# Side-chain swaps in a nanobody against a MaoC-like dehydratase domain

The target is the N-terminal of MaoC-like dehydratase domain-containing protein from Lentibacillus.

Target sequence: MNESREVVMTAEWVRQYAQSIEAPLTQVNGNYIAPPTMIMLFWQLFDSWKQEDRFLLHVKQTYHYVCPITSDMTLDCTLTLKKQRKVGSDEYKVYLLTCFYQHEIIATAKTTLMIPGE

Starting nanobody, numbered sequentially along the chain: QVKLEESGGGSVQTGGSLRLTCAASGRTDSIKNVGWFRQAPGKEREFVSGIQFLPIVRGYADSVKGRFTISRDNAKNTVDLQMNSLKPEDTAIYYCAASTSFQFVTGAEGYDYWGQGTQVTVSS

Computed backbone of the complex, before any changes:
């Protein structure tokens, strides 16, 4: 159902990610700002979506930030299957990744996956 | 080529604390994750907590979140499980396991090396 992971945003990890995508490395109050796409790396930390044996297509992605994620934060992150439905022969799954800091939501990412019909 | 040894098990009353330590030896540079599993009599082995080394990620089973804390001491090559507010339901053999996967893993089948286990008993 819900999976939870405590993710430590070390300065080294944020810096390495920013460098890998050639993003500027900016700071607020002495901490690096994580590029907005970085939270999609968190998918690899969860198991429930990996139990799907069928071919998956990533068809939609949206993000919402309340504030920037910075190095020094430890985030409590969950991945939740919000919706699963068939449209014609295709099946759709909608997942919500939610990142909490100090018990408040600071970022979400909504991901829509499609399983093509046979 | 990796050996895992658990220590710190024992008996404690309800509400007490124990600290388990998993010490790794051998060719440990390939280990990316350490997990703690437990098995109570008549039950299947279940995931308790895990830590991925890079990036640093910690996971907890719902039944222990808020009470147990996993941590790593890189210098000593150990991973600890601090268990607070223990309940009789936490009574089990606790196993340390290690994985070479680059992904965070909670299923037992994803772990390559296993310790012998240490008994934790929580009395009423």

Nothing here was measured: every structure and every effect on binding is a computed prediction.

## F102→S and G107→K

The first variant makes two swaps in the binder's CDR3, F102→S and G107→K, where neither original residue holds a steady contact with the target. Per the model, the pair probably enhances recognition of the target.

S102 remains out of contact, K107 grazes target Q51, and binder D62 now rests against target N2. These small additions do not clearly explain the gain. Both swaps carry forward into the parent, the best design so far.

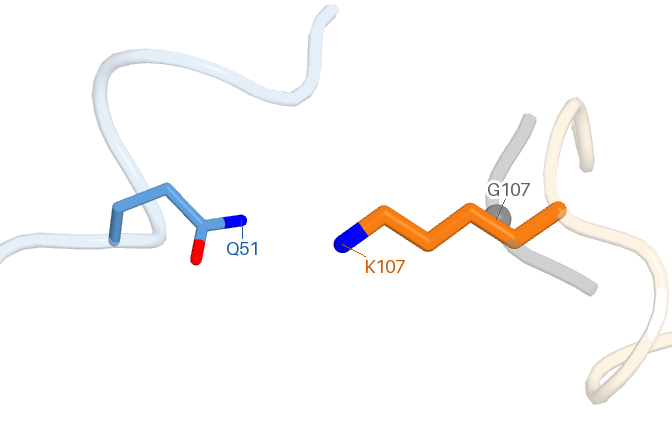
G107→K near target Q51, with the old side chain in gray, the new one in orange and target residues in blue. Dashes in these pictures mark polar contacts in a single prediction; the text follows the consensus of the predictions, so the two can differ.

## Q52→E, F104→W and K107→H

Binder Q52, in CDR2, brushes target L45. In CDR3, F104 packs against target R5 and L45, while K107 grazes target Q51. Relative to the parent, swapping in Q52→E, F104→W and K107→H seems to disfavor complex formation in the model.

W104 keeps R5 but loses L45, and neither E52 nor H107 holds a contact. Giving up two contacts with the same leucine may be the cost, though the swaps cannot be separated.

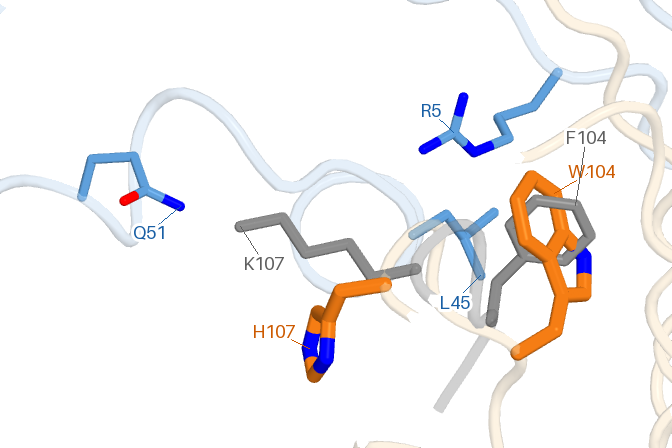
F104→W and K107→H with target R5, L45 and Q51.

## R58→I and F104→L

Binder R58, in CDR2, holds target E6 through both a backbone hydrogen bond and a salt bridge, and F104 lies against target R5 and L45. It seems from the prediction that the variant with R58→I and F104→L binds far less strongly than the parent.

The model cannot place it reliably, so there are no new contacts to read. Isoleucine cannot form the salt bridge, and leucine offers less surface than the ring; either could contribute.

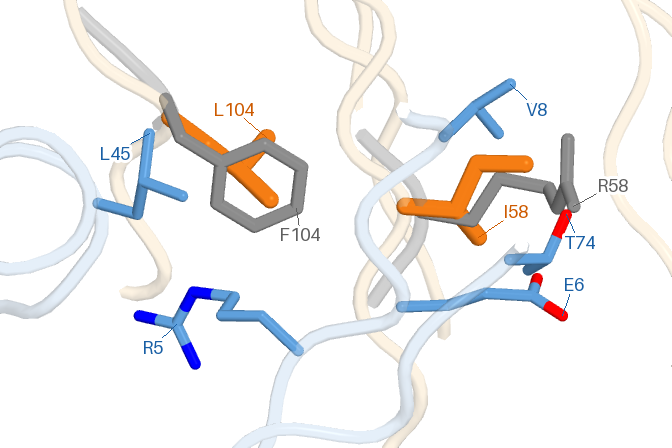
R58→I and F104→L with target R5, E6, V8, L45 and T74.

## P55→R

Binder P55 sits in CDR2 against target W13. Introduce P55→R and what you get is a steep decline in predicted binding.

No dependable docking emerges. Proline both restrains the backbone and lays a compact nonpolar ring on the indole, and a long, flexible arginine plausibly does neither job as well.

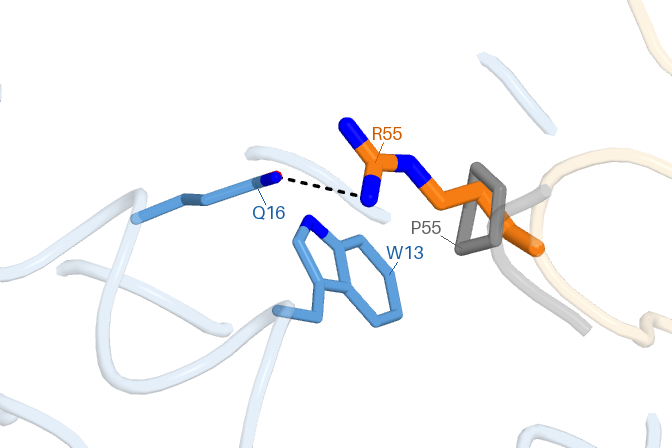
P55→R with target W13 and Q16.

## P55→T, I56→D and F104→Y

This variant combines P55→T, I56→D and F104→Y. Binder P55 contacts target W13 and F104 contacts target R5 and L45, while I56 packs against target V8 and shares a backbone hydrogen bond with it. Against the parent, the combination likely loses on predicted binding, and heavily.

The binder's position becomes uncertain. All three swaps add polarity at largely nonpolar contacts, and an aspartate beside a valine looks particularly costly, but none is isolated here.

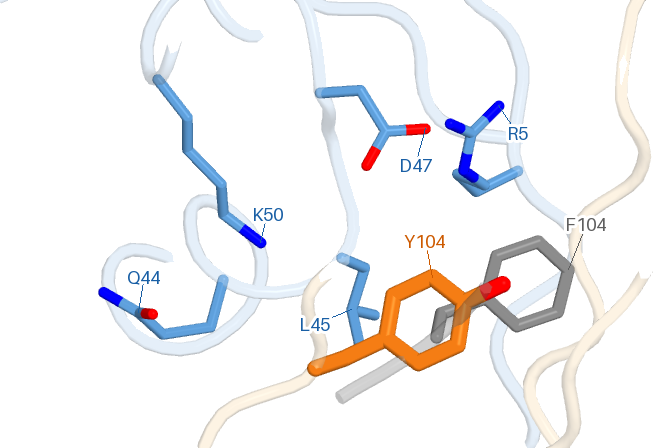
F104→Y with target R5, Q44, L45, D47 and K50.

## V57→I, Q103→L and F104→L

Binder V57, in CDR2, shares target R5 and L45 with F104, and Q103 in CDR3 lightly touches target Q44 and K50. The variant with V57→I, Q103→L and F104→L shows much poorer computed binding.

I57 keeps both partners and adds target V7, and L103 packs against Q44. L104, however, only skims R5 and has left L45. My reading is that extra packing nearby cannot replace the phenyl ring, although the other swaps may carry costs of their own.

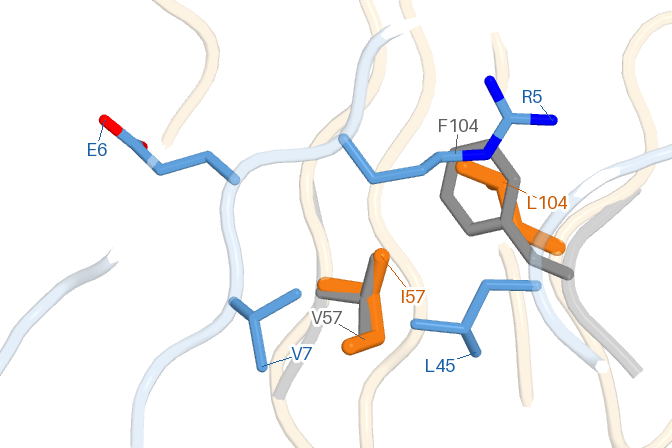
V57→I and F104→L with target R5, E6, V7 and L45.

## Q52→A and G59→K

Both positions are in the binder's CDR2, where Q52 brushes target L45 and G59 brushes target S4. Per the model, Q52→A with G59→K probably impairs recognition of the target severely.

There is no trustworthy complex to inspect. Lysine may crowd a spot that suits glycine, and it brings positive charge near target R5. Shortening residue 52 could also contribute.

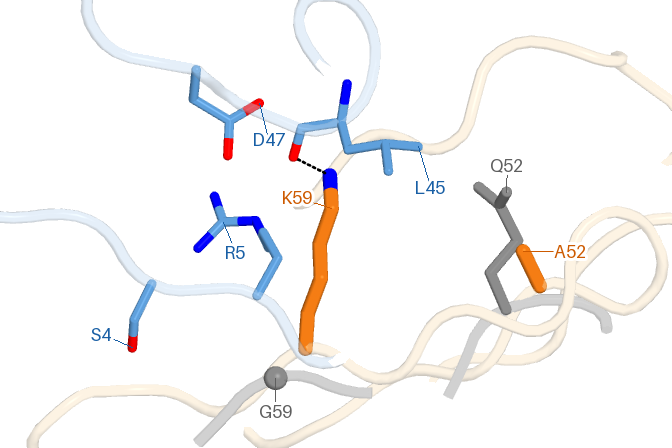
G59→K and Q52→A with target S4, R5, L45 and D47.

## R58→I

Here R58→I comes alone, replacing the binder arginine that makes a backbone hydrogen bond and a salt bridge to target E6. Relative to the parent, the swap seems to strongly disfavor formation of the modelled complex.

I58 keeps the backbone bond, but the salt bridge is gone, as is the contact between binder D62 and target N2. Backbone pairing is apparently not enough here, which points to the charge pair. This swap could by itself explain much of the earlier loss alongside F104→L.

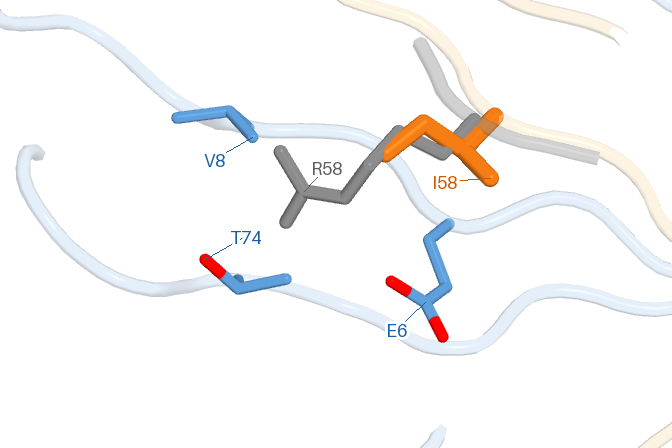
R58→I with target E6, V8 and T74.

## V57→W

V57→W enlarges the binder side chain that rests against target R5 and L45. It seems that this variant, as modelled, binds far less strongly than the parent.

The prediction settles on no convincing arrangement. Residue 57 lies between two binder residues that hydrogen-bond to the backbone of a target strand, so an indole too bulky for the space could pry that pairing apart.

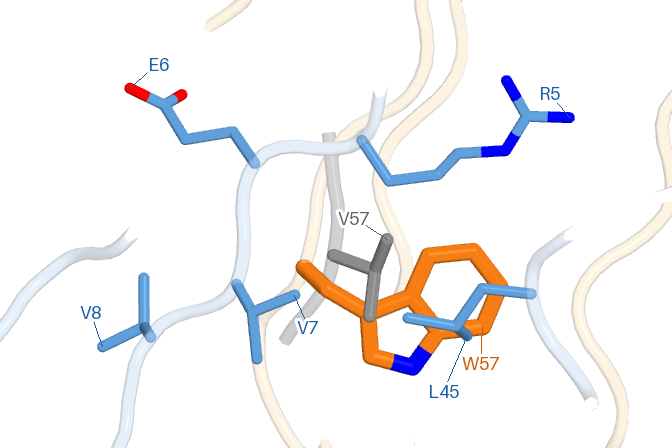
V57→W with target R5, E6, V7, V8 and L45.

## Q52→L

Binder Q52 makes only glancing contact with target L45. Introduce Q52→L and what you get is an improvement in predicted binding.

L52 touches L45 just as lightly, and binder D62 loses its contact with target N2, so the contacts do not explain the gain. Leucine may simply be a better neighbor than an amide for the nonpolar cluster of target L45 and binder V57 and F104. The swap joins the parent.

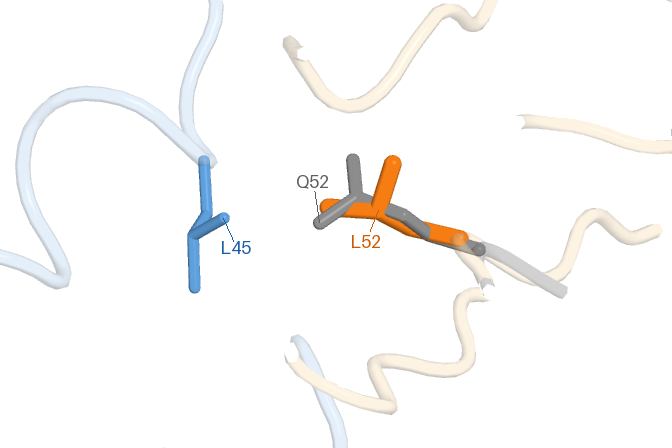
Q52→L beside target L45.

## L52→H and G59→L

In the new parent, binder L52 grazes target L45, and G59 grazes target S4 and R5. Against that parent, L52→H with G59→L likely loses on computed binding by a wide margin.

L59 packs against R5, but H52 holds no contact and binder Q103 loses a hydrogen bond to target K50. Both variants that give residue 59 a side chain fare badly, suggesting limited room, though both also change residue 52.

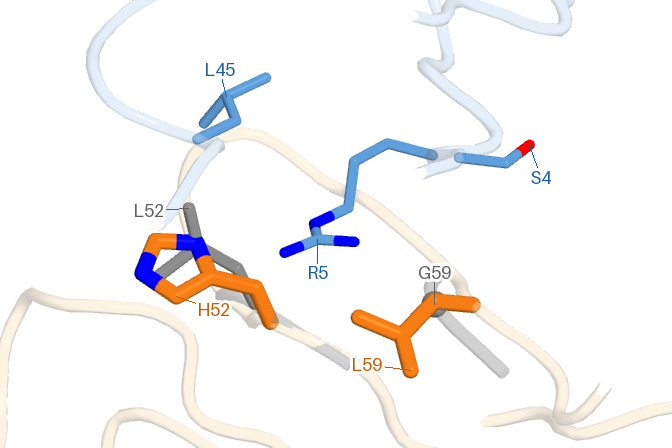
G59→L and L52→H with target S4, R5 and L45.

## I56→T, R58→D and K107→R

Binder I56 pairs with and packs against target V8, R58 pairs with and salt-bridges target E6, and K107 skims target Q51. The variant with I56→T, R58→D and K107→R shows far poorer predicted binding.

It has no reliable placement on the target. Aspartate would turn attraction to E6 into repulsion, making it the leading suspect, while threonine offers V8 less nonpolar surface.

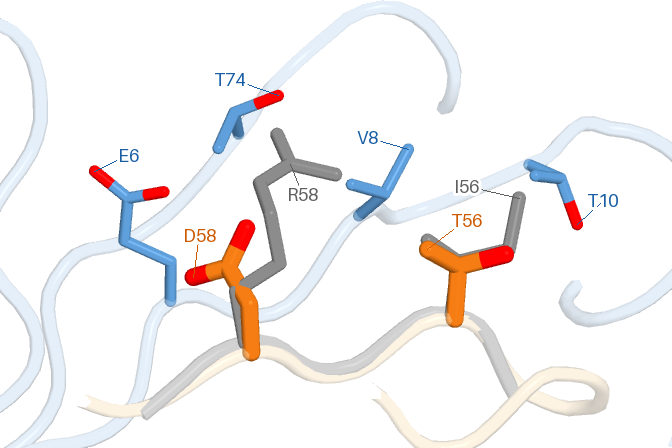
I56→T and R58→D with target E6, V8, T10 and T74, the variant laid onto the parent's pose.

## R58→E and F104→P

These swaps replace the binder arginine paired with target E6 and the ring lying against target R5 and L45. Per the model, R58→E with F104→P probably does severe damage to recognition of the target.

The docking is too uncertain to read. Glutamate would face a like charge, and proline both removes the aromatic surface and constrains CDR3. Either might be enough.

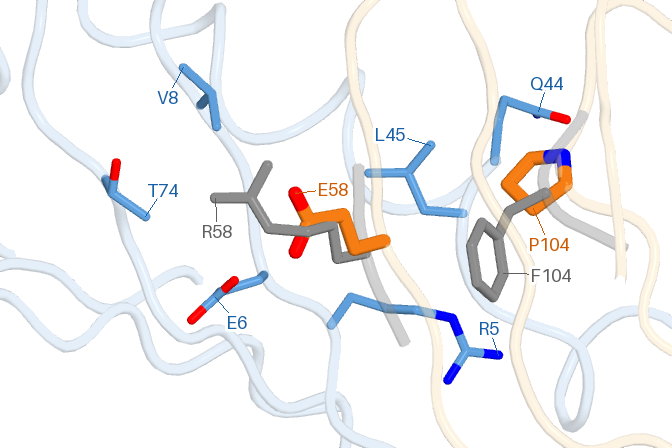
F104→P and R58→E with target R5, E6, V8, Q44, L45 and T74.

## R58→Q and T106→S

Binder R58 has its two links to target E6, and T106 in CDR3 hydrogen-bonds to target D47. Relative to the parent, R58→Q with T106→S seems to sharply disfavor the predicted complex.

S106 still bonds to D47 and Q58 keeps the backbone bond to E6, so the visible loss is the salt bridge. Together with the isoleucine result, this suggests that position 58 needs positive charge, and that a long polar side chain is no substitute.

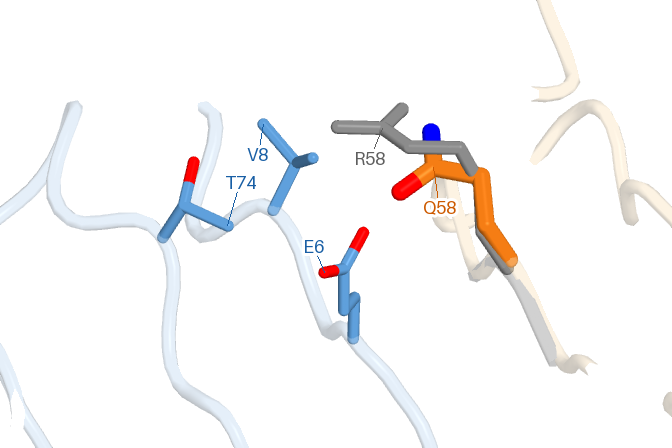
R58→Q with target E6, V8 and T74.

## L54→F, S101→N and Q103→N

Binder L54 in CDR2 and S101 in CDR3 have no steady contacts, while Q103 hydrogen-bonds to target K50. It seems from the model that the variant with L54→F, S101→N and Q103→N binds more strongly than the parent.

F54 packs against E12, W13 and Q16 on a target helix. N101 makes no lasting contact, and N103 gives up K50 and just brushes target Q44. The new aromatic patch is the most plausible source of the gain, though it is not tested alone. All three swaps carry forward.

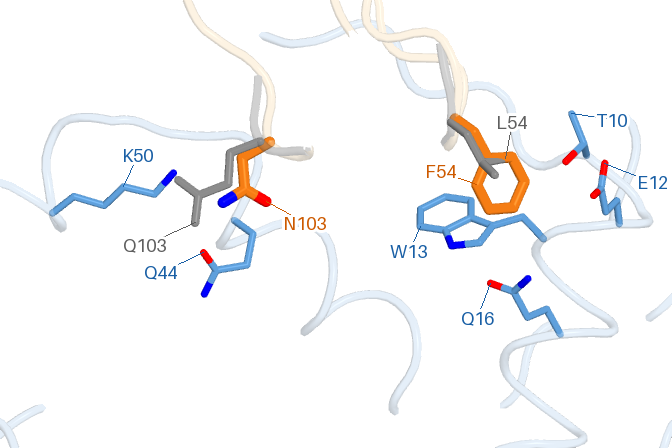
L54→F and Q103→N with target T10, E12, W13, Q16, Q44 and K50.

## L52→R, I56→L and F104→I

Binder L52 skims target L45, I56 pairs with and packs against target V8, and F104 covers target R5 and L45. Introduce L52→R, I56→L and F104→I and what you get is a decline in computed binding.

R52 packs against L45, and L56 preserves both links to V8. I104 packs against R5 and makes a backbone hydrogen bond with it, but loses L45. Binder N103 gains a bond to the backbone of target Q44, while T106 loses its bond to target D47. CDR3 may have shifted, with the new contacts failing to repay the old.

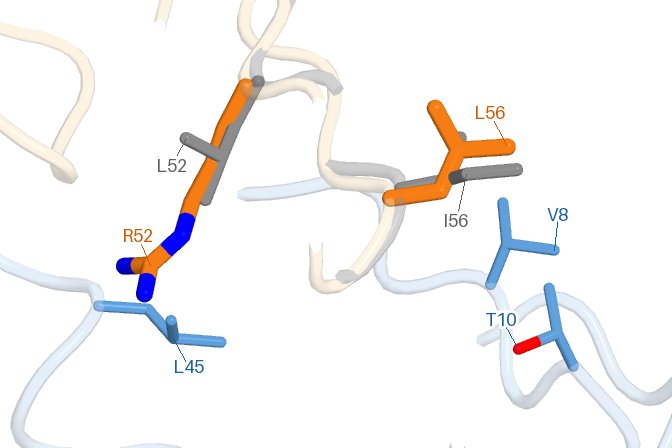
I56→L and L52→R with target V8, T10 and L45.

## F54→Y

F54→Y adds a hydroxyl to the binder ring lying against target E12, W13 and Q16. Against the parent, it likely ties on predicted binding.

Y54 stays on W13 and hydrogen-bonds to Q16, but no longer packs against E12 or Q16. The trade appears even, suggesting that the ring on W13 is what matters. The parent keeps F54.

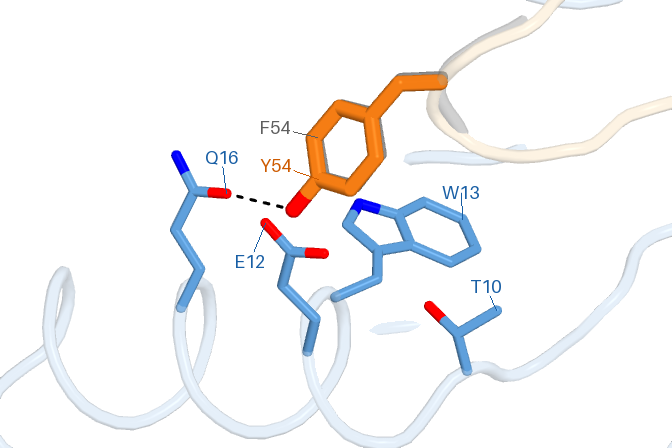
F54→Y with target T10, E12, W13 and Q16.

## P55→I, N103→Y and F104→Y

Binder P55 rests on target W13, N103 brushes target Q44, and F104 lies against target R5 and L45. The variant with P55→I, N103→Y and F104→Y shows much poorer modelled binding.

The model finds no secure position for it. Isoleucine is nonpolar but lacks proline's backbone restraint, and two adjacent tyrosines may crowd CDR3. The blame cannot be apportioned.

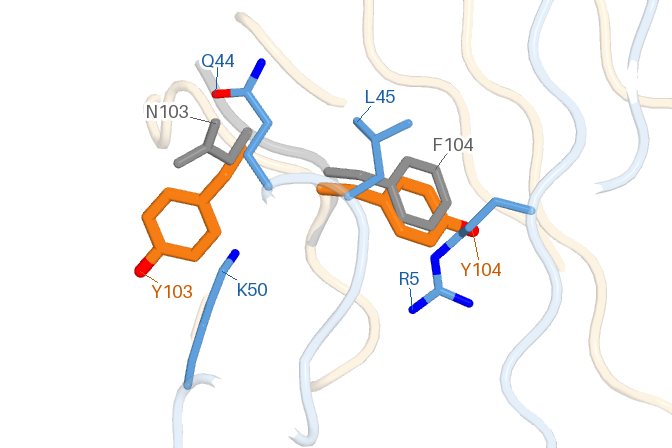
F104→Y and N103→Y with target R5, Q44, L45 and K50.

## What the target asks of a binder

The best design carries Q52→L, L54→F, S101→N, F102→S, Q103→N and G107→K. It is predicted to bind far better than the starting nanobody, with a confidently modelled interface.

Final sequence: QVKLEESGGGSVQTGGSLRLTCAASGRTDSIKNVGWFRQAPGKEREFVSGILFFPIVRGYADSVKGRFTISRDNAKNTVDLQMNSLKPEDTAIYYCAASTNSNFVTKAEGYDYWGQGTQVTVSS

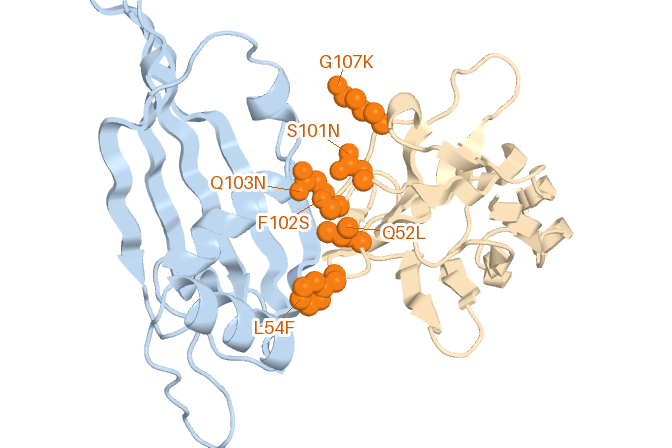
The final complex, with the target in pale blue, the binder in pale orange and side chains that differ from the start as orange spheres.

The predictions favor a CDR2 that pairs its backbone with the target strand at E6 and V8. Along it, they favor arginine at binder 58 for the salt bridge to E6, a compact nonpolar residue at 57, and an aliphatic one at 56 against V8. Target W13 is best served by proline at 55 and phenylalanine or tyrosine at 54, while leucine at 52 suits the edge of target L45.

In CDR3, the favored arrangement has F104 spanning target R5 and L45, with a hydroxyl at 106 for target D47. Every variant replacing F104 fares worse, although each carries other swaps too. Framework K65, never varied, adds a hydrogen bond to target S4 and a salt bridge to target D76.

The predictions argue against removing or reversing the charge at binder 58, replacing P55, or putting tryptophan at 57, and more tentatively against a large side chain at 59. The modelled gains all come from changes around the edge of this core that leave its residues in place.